# Substitutions in a minibinder against a 3-hydroxyacyl-CoA dehydrogenase domain

An exposed β-strand beside a hydrophobic surface poses two chemical problems at once. Its backbone needs hydrogen-bond partners in the correct register, while the neighbouring side chains need nonpolar cover of a matching shape. Such is the site here, on the 3-hydroxyacyl-CoA dehydrogenase NAD binding domain protein from Trichostrongylidae, and the binder is a 67-residue miniprotein. All structures and outcomes below come from computation, and none from measurement.

Target sequence: MRQLTLCADVPSAVCNAVYIIEAVVEKKEVKEAIFTEAQNHCPPNALLITNTSSIRLVDLLPSMRDHARFAGLHFFNPVPVMKLVEVVSTPETSNETHQKLVDFCKSLGKQPVSCKVC

Starting binder: MKVEITIRKGNDVEVIRIDDDKDDNEEFANFFFSFLEMIEKLKNADMIMKMEAGDLKVVIIGRGKEQ

Predicted starting complex, target first:
């Protein structure tokens, strides 16, 4: 059963989420605000994922309650056709989080490559 | 599956059409990535899409372009 819902607000969208992908404007402060709001309403086991291409993931860590479940997914344009996707880990991203994201990308027909940043 | 999404923000209107005849996980993937691409095109959007397929519960919090 597949459902697609355009949500009016972050709390109602994330309350049952497994993967939360942030794809807002490339401004650190805006991303931090979004992650803070999402974390106040998401399940404790949800993965928090940024789609940033320009902000260091380590600079977003202070806004994360659980550093082990934070990571990045970097998609290459044109996103629907490019097979390559980077699964980006910080030093604190758990192996479980990393592997879940690799498996997620493969299930969507992408070819994930691992990238570790400081 | 054929999906059309119309987004209206003030006088700005964007229409996204996804025409996918497949009945498997490729259908979900095609929609997921088409939505990500569309989000990058939208002005000043706080778009939030929840996509559910069994245990797969994905939320995308979209980007807006400020003027």

In the starting model, the binder's fourth strand pairs with the target's backbone from V18 to A23, and its third strand runs along the target's N-terminal residues. The binder's helix lays F28, F32 and F33 over a patch that includes target F75, F104 and L108. Each mutant is built on the best design so far, the incumbent, and compared with it.

## 1. D46E

For binding to the target, D46E is predicted to be highly beneficial. Neither side chain holds a steady target contact from this position on the binder's third strand, but the pose shifts. Binder F32 gains packing against target F75, while binder D24 loses its hydrogen bond to target R2 and binder I48 lets go of target C7. The benefit may come from this reseating, since no local contact explains it. This mutant becomes the incumbent.

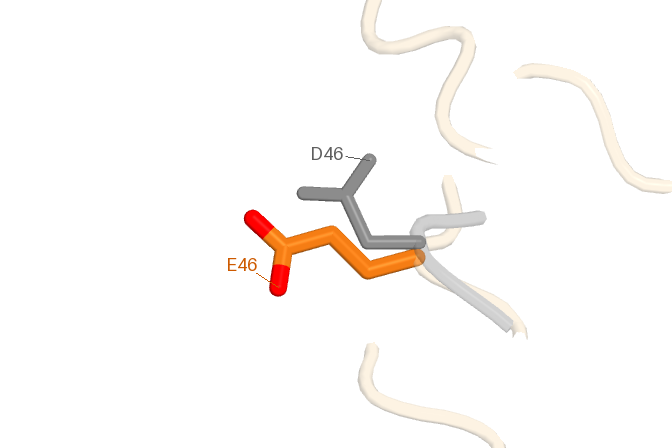
Close-up of D46E, with the old side chain gray and the new one orange; target residues, blue in these views, are too distant to appear here. These views use one predicted model apiece and draw its polar contacts as dashes; some don't hold up in repeat predictions, and the text doesn't count them.

## 2. F28Y and K57L

Incorporating F28Y and K57L is expected to reduce affinity sharply. In the incumbent, helix residue F28 rests on target L108, and strand residue K57 packs against target V18 while pairing with the backbone of V18 and Y19. The mutant yields no reliable pose. Either the added hydroxyl or the loss of a long, charged side chain could be responsible, and both substitutions are discarded.

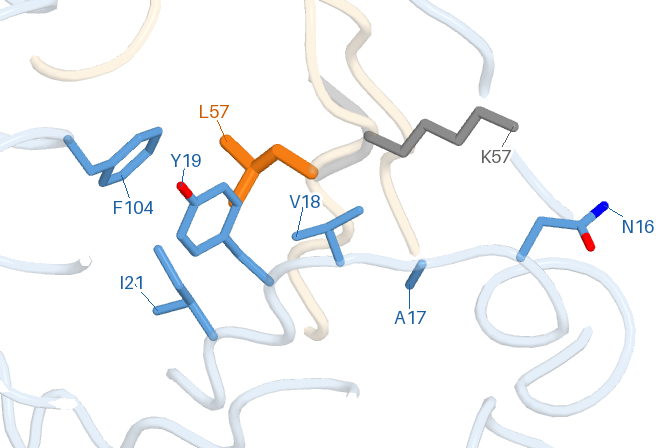
K57L with target N16, A17, V18, Y19, I21 and F104.

## 3. F33Y and I39W

The F33Y/I39W form of the binder grips the target far less tightly in the model. F33, on the helix, packs against target F75, V79, P80, L108 and K110. Tyrosine loses F75 and trades its packing on L108 for a backbone hydrogen bond. Binder W39 settles against target A23, which isoleucine only grazed, and binder L36 picks up target V79. A hydroxyl may pull ring 33 out of its nonpolar seat, though the bulky tryptophan could also be at fault. Neither is kept.

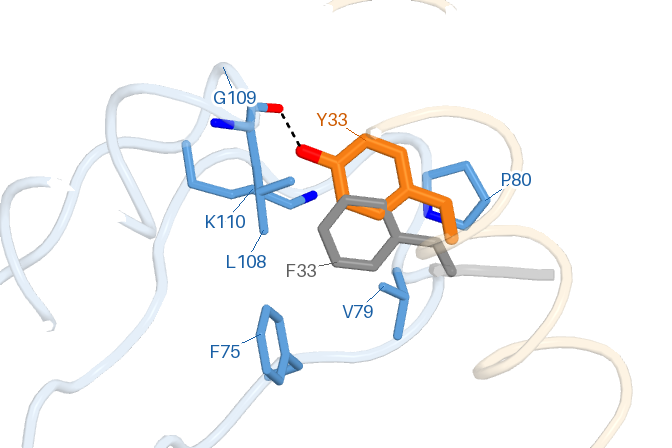
F33Y with target F75, V79, P80, L108, G109 and K110.

## 4. E37T

By the model's reckoning, the E37T variant is a much weaker binder than the incumbent. E37 extends from the helix to pack against target P80, whereas threonine only brushes V79 and P80, and binder F33 loses P80 too. New contacts elsewhere, including a salt bridge from binder D24 to target R2, do not compensate. Threonine probably lacks the reach to cover the proline, and its β-branching is less suited to a helix. E37 stays.

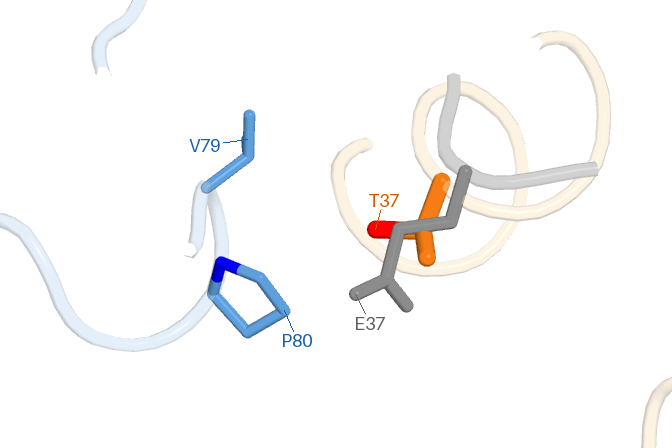
E37T with target V79 and P80.

## 5. K57R and R63Q

Against the target, the K57R/R63Q variant is predicted to perform better than the incumbent. Both positions lie on the fourth strand. R57 preserves lysine's backbone pairing and its contact with target V18, and also reaches N16. Where R63 packed only against target V24, glutamine adds packing on V25, a hydrogen bond to the V25 backbone and strand pairing with A23. Binder L36 also gains target V79. The strand seems better secured at both ends, though this comparison cannot divide the credit. Both substitutions enter the incumbent.

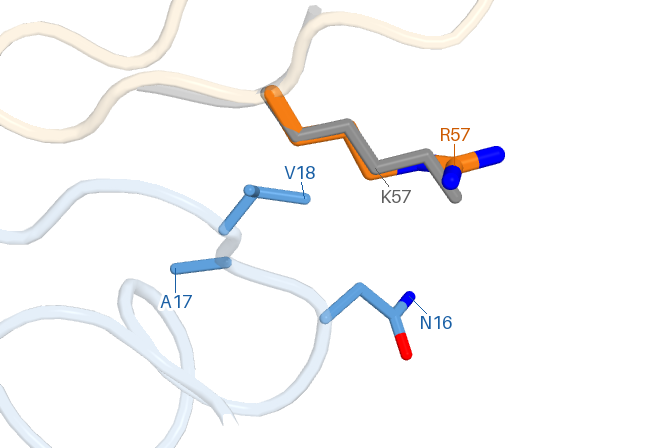
K57R with target N16, A17 and V18.

## 6. F32W and E40Q

Scoring of F32W with E40Q places its predicted binding far below the incumbent's. Binder F32 sits among target I21, F75, F104 and L108. Tryptophan keeps only F104 of these and touches L4 instead, while binder Q40 grazes target A23 and N51, where glutamate had no steady partner. The pose shifts, and despite new contacts elsewhere, binder F28 and L36 lose their packing. The indole may be too large for this seat, although E40Q is not cleared. Both are dropped.

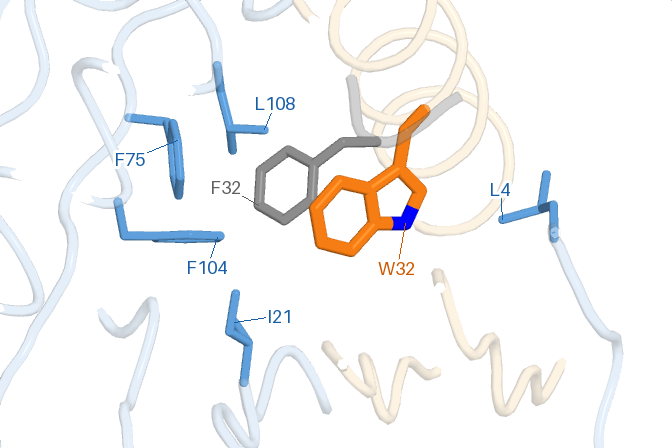
F32W with target L4, I21, F75, F104 and L108.

## 7. V15R and F32Q

For binding to the target, V15R with F32Q is computed to be severely detrimental, and no dependable pose emerges. V15, on the binder's second strand, had no steady target contact, so suspicion falls on putting a polar amide into the hydrophobic seat of F32. Together with the tryptophan mutant, this suggests that both shape and nonpolar character matter there. Arginine could still disturb the binder's own fold. The incumbent stands.

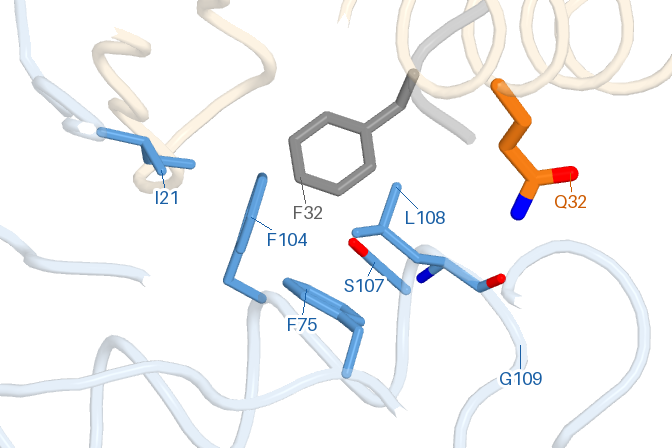
F32Q, laid onto the earlier design's pose, with target I21, F75, F104, S107, L108 and G109.

## 8. T6I and K65P

Incorporating T6I and K65P is predicted to boost affinity. On the binder's first strand, T6 packed against target A8, while isoleucine only skims target D9. Position 65, in the binder's tail, has no steady contact in either form. The new interaction is a salt bridge between binder R8 and target D9. Isoleucine may help position the strand, or proline may restrain the tail, but neither effect is isolated. Both are carried forward.

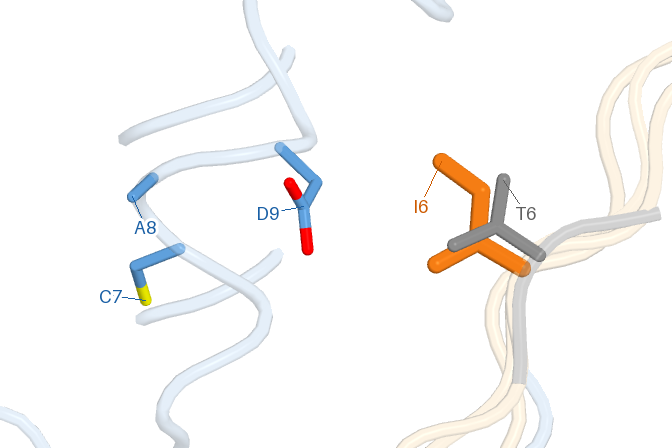
T6I with target C7, A8 and D9.

## 9. E46F and Q63E

The E46F/Q63E form of the binder is modelled to grip the target about as tightly as the incumbent. By this stage, binder E46 packs against target L6 and hydrogen-bonds to its backbone. Phenylalanine gives up that bond but packs on both L6 and I34. Binder E63 retains glutamine's pairing with target A23 and packing on V24 and V25, losing the hydrogen bond to V25. The substitutions may each be harmless or may offset one another. Neither is adopted.

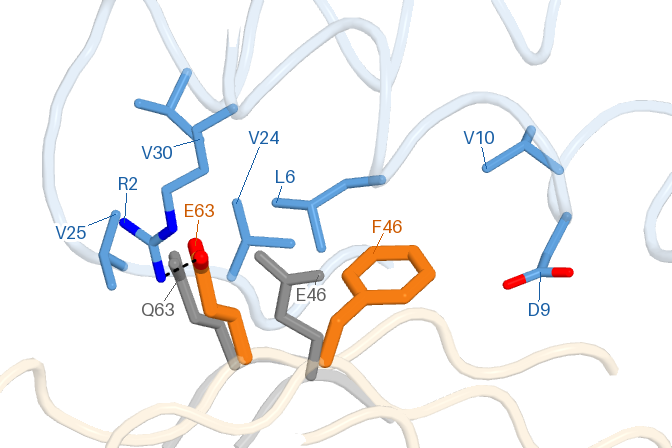
Q63E and E46F with target R2, L6, D9, V10, V24, V25 and V30.

## 10. Q63R

By the model's reckoning, the Q63R variant is a weaker binder than the incumbent. This reversion isolates position 63: arginine keeps target V24 but loses the pairing with A23 and all contact with V25. The salt bridge from binder R8 to target D9 and the packing of binder I48 on target L6 also disappear. Glutamine and glutamate both maintain the strand pairing, so their shared size plausibly suits this spot in the present pose. Q63 is retained.

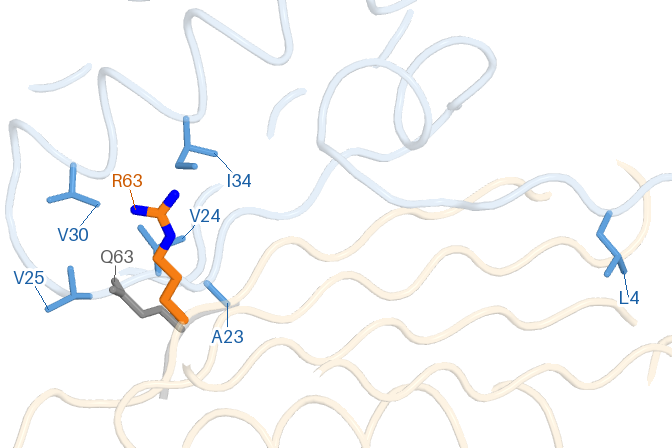
Q63R with target L4, A23, V24, V25, V30 and I34.

## 11. I60Q

Against the target, the I60Q variant performs far worse than the incumbent in the prediction. Binder I60 packs against target I21 from the middle of the fourth strand, and with glutamine the model finds no convincing pose. Isoleucine is both hydrophobic and a good strand former, so replacing it may undermine the packing and the paired strand together. I60 stays.

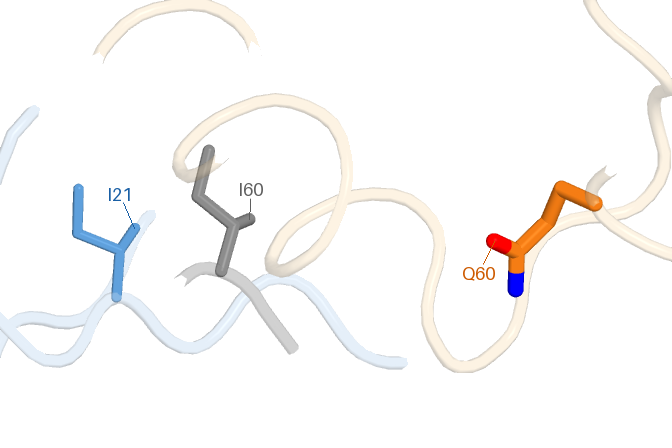
I60Q, laid onto the earlier design's pose, with target I21.

## 12. K50T

Scoring of K50T puts its predicted binding about level with the incumbent's. K50, on the binder's third strand, lies against target A13, which the shorter threonine hardly reaches. Neither this contact nor the positive charge appears to contribute much. The incumbent is unchanged.

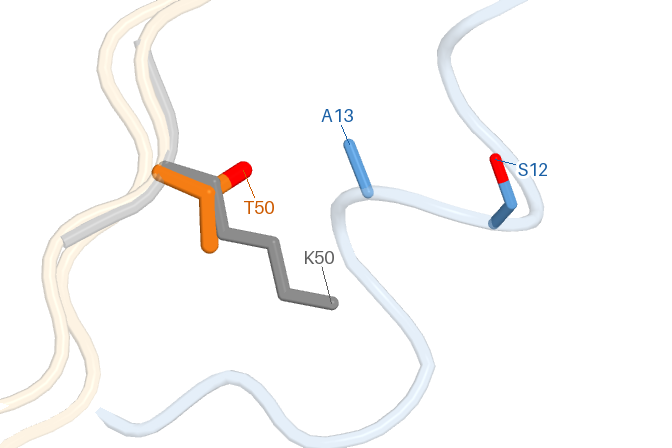
K50T with target S12 and A13.

## 13. L56M

For binding to the target, L56M is predicted to be neutral. On the binder's fourth strand, methionine packs against target Y19 and F104 just as leucine does. These aromatic rings seem to accept either nonpolar side chain, and leucine is kept.

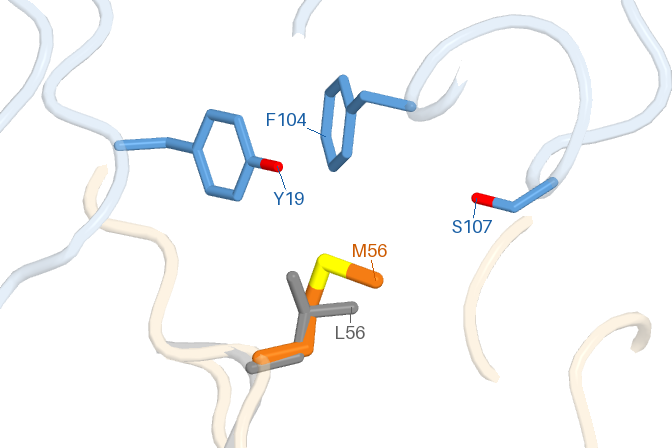
L56M with target Y19, F104 and S107.

## 14. N44G and L56M

Incorporating N44G and L56M is not expected to alter affinity appreciably. Binder loop position 44 has no steady target contact before or after. M56 here keeps target F104 but loses Y19, which suggests that the latter contact is the more dispensable. Neither substitution is taken up.

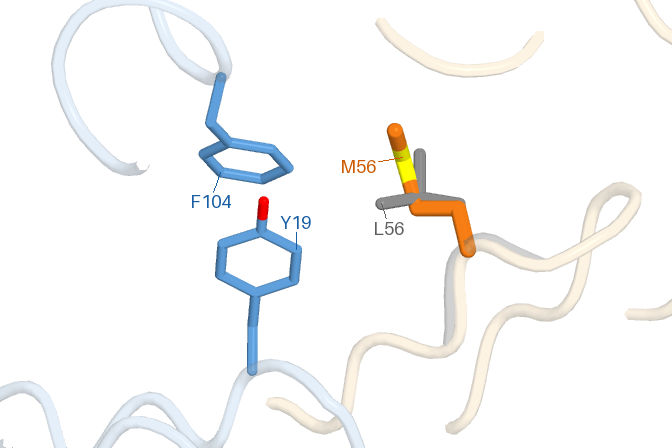
L56M with target Y19 and F104.

## 15. N11S and E27L

The N11S/E27L form of the binder grips the target about as tightly as the incumbent in the model. Neither binder loop position 11 nor helix position 27 engages the target steadily in either form. E27 formed a salt bridge with target R2 in the starting design, but that is already absent, so removing the charge apparently costs little. The incumbent stands.

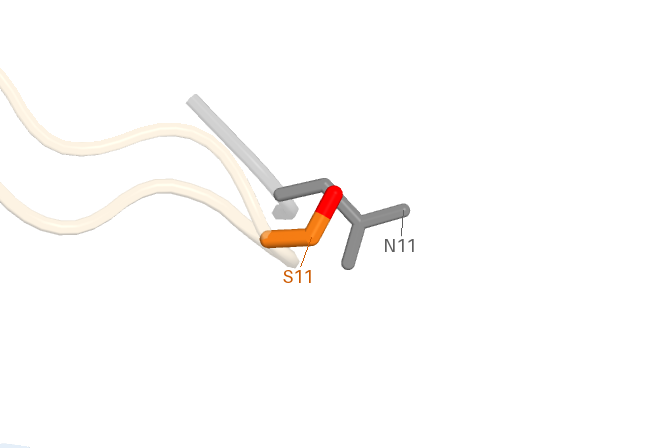
N11S, with no target residue near enough to be drawn.

## 16. N11S

By the model's reckoning, N11S alone is about as good a binder as the incumbent. One small polar residue replaces another in a binder loop with no steady target contact, consistent with the unchanged prediction. N11 stays.

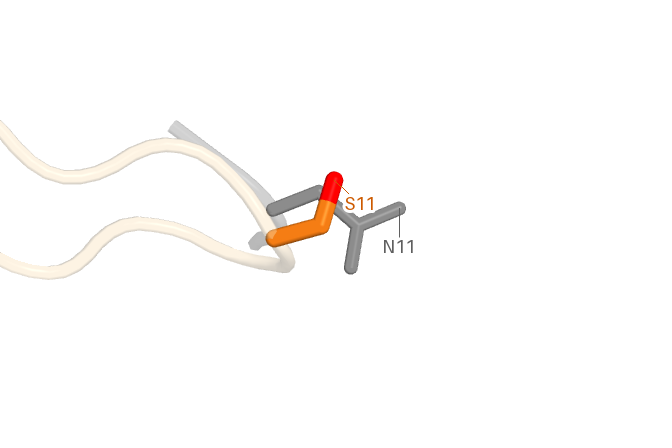
Close-up of N11S, again with no target residue in range.

## What this target wants from a binder

The best design is mutant 8, carrying T6I, D46E, K57R, R63Q and K65P. Its modelled interface is confident, and its predicted binding is far better than that of the starting design.

Final binder: MKVEIIIRKGNDVEVIRIDDDKDDNEEFANFFFSFLEMIEKLKNAEMIMKMEAGDLRVVIIGQGPEQ

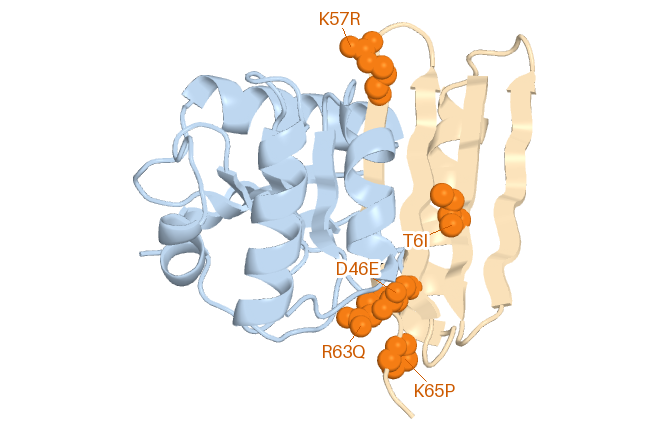
The whole final complex, with the target pale blue, the binder pale orange and side chains that differ from the start as orange spheres.

The predictions favor a binder strand, residues 57 to 63, paired with the target's backbone from V18 to A23. Its middle should be nonpolar, especially I60 against target I21, with V58, V59 and I61 packing alongside. At its ends, glutamine is preferred to arginine at 63, and arginine at 57 is supported as part of a pair.

On the binder's helix, they favor phenylalanines at 28, 32 and 33 over the target's hydrophobic patch, and the reach of E37 toward target P80. Around the rim, the favored design has E46 on target L6 and salt bridges from binder R8 and E66 to target D9 and K27, respectively. Binder positions 11, 27, 44, 50 and 56 tolerate the substitutions tried.

The clearest things to avoid are a polar residue at 60 and a short, branched one at 37. Enlarging the phenylalanines or making them polar also looks unfavorable, although each such substitution comes with a second one that may share the blame.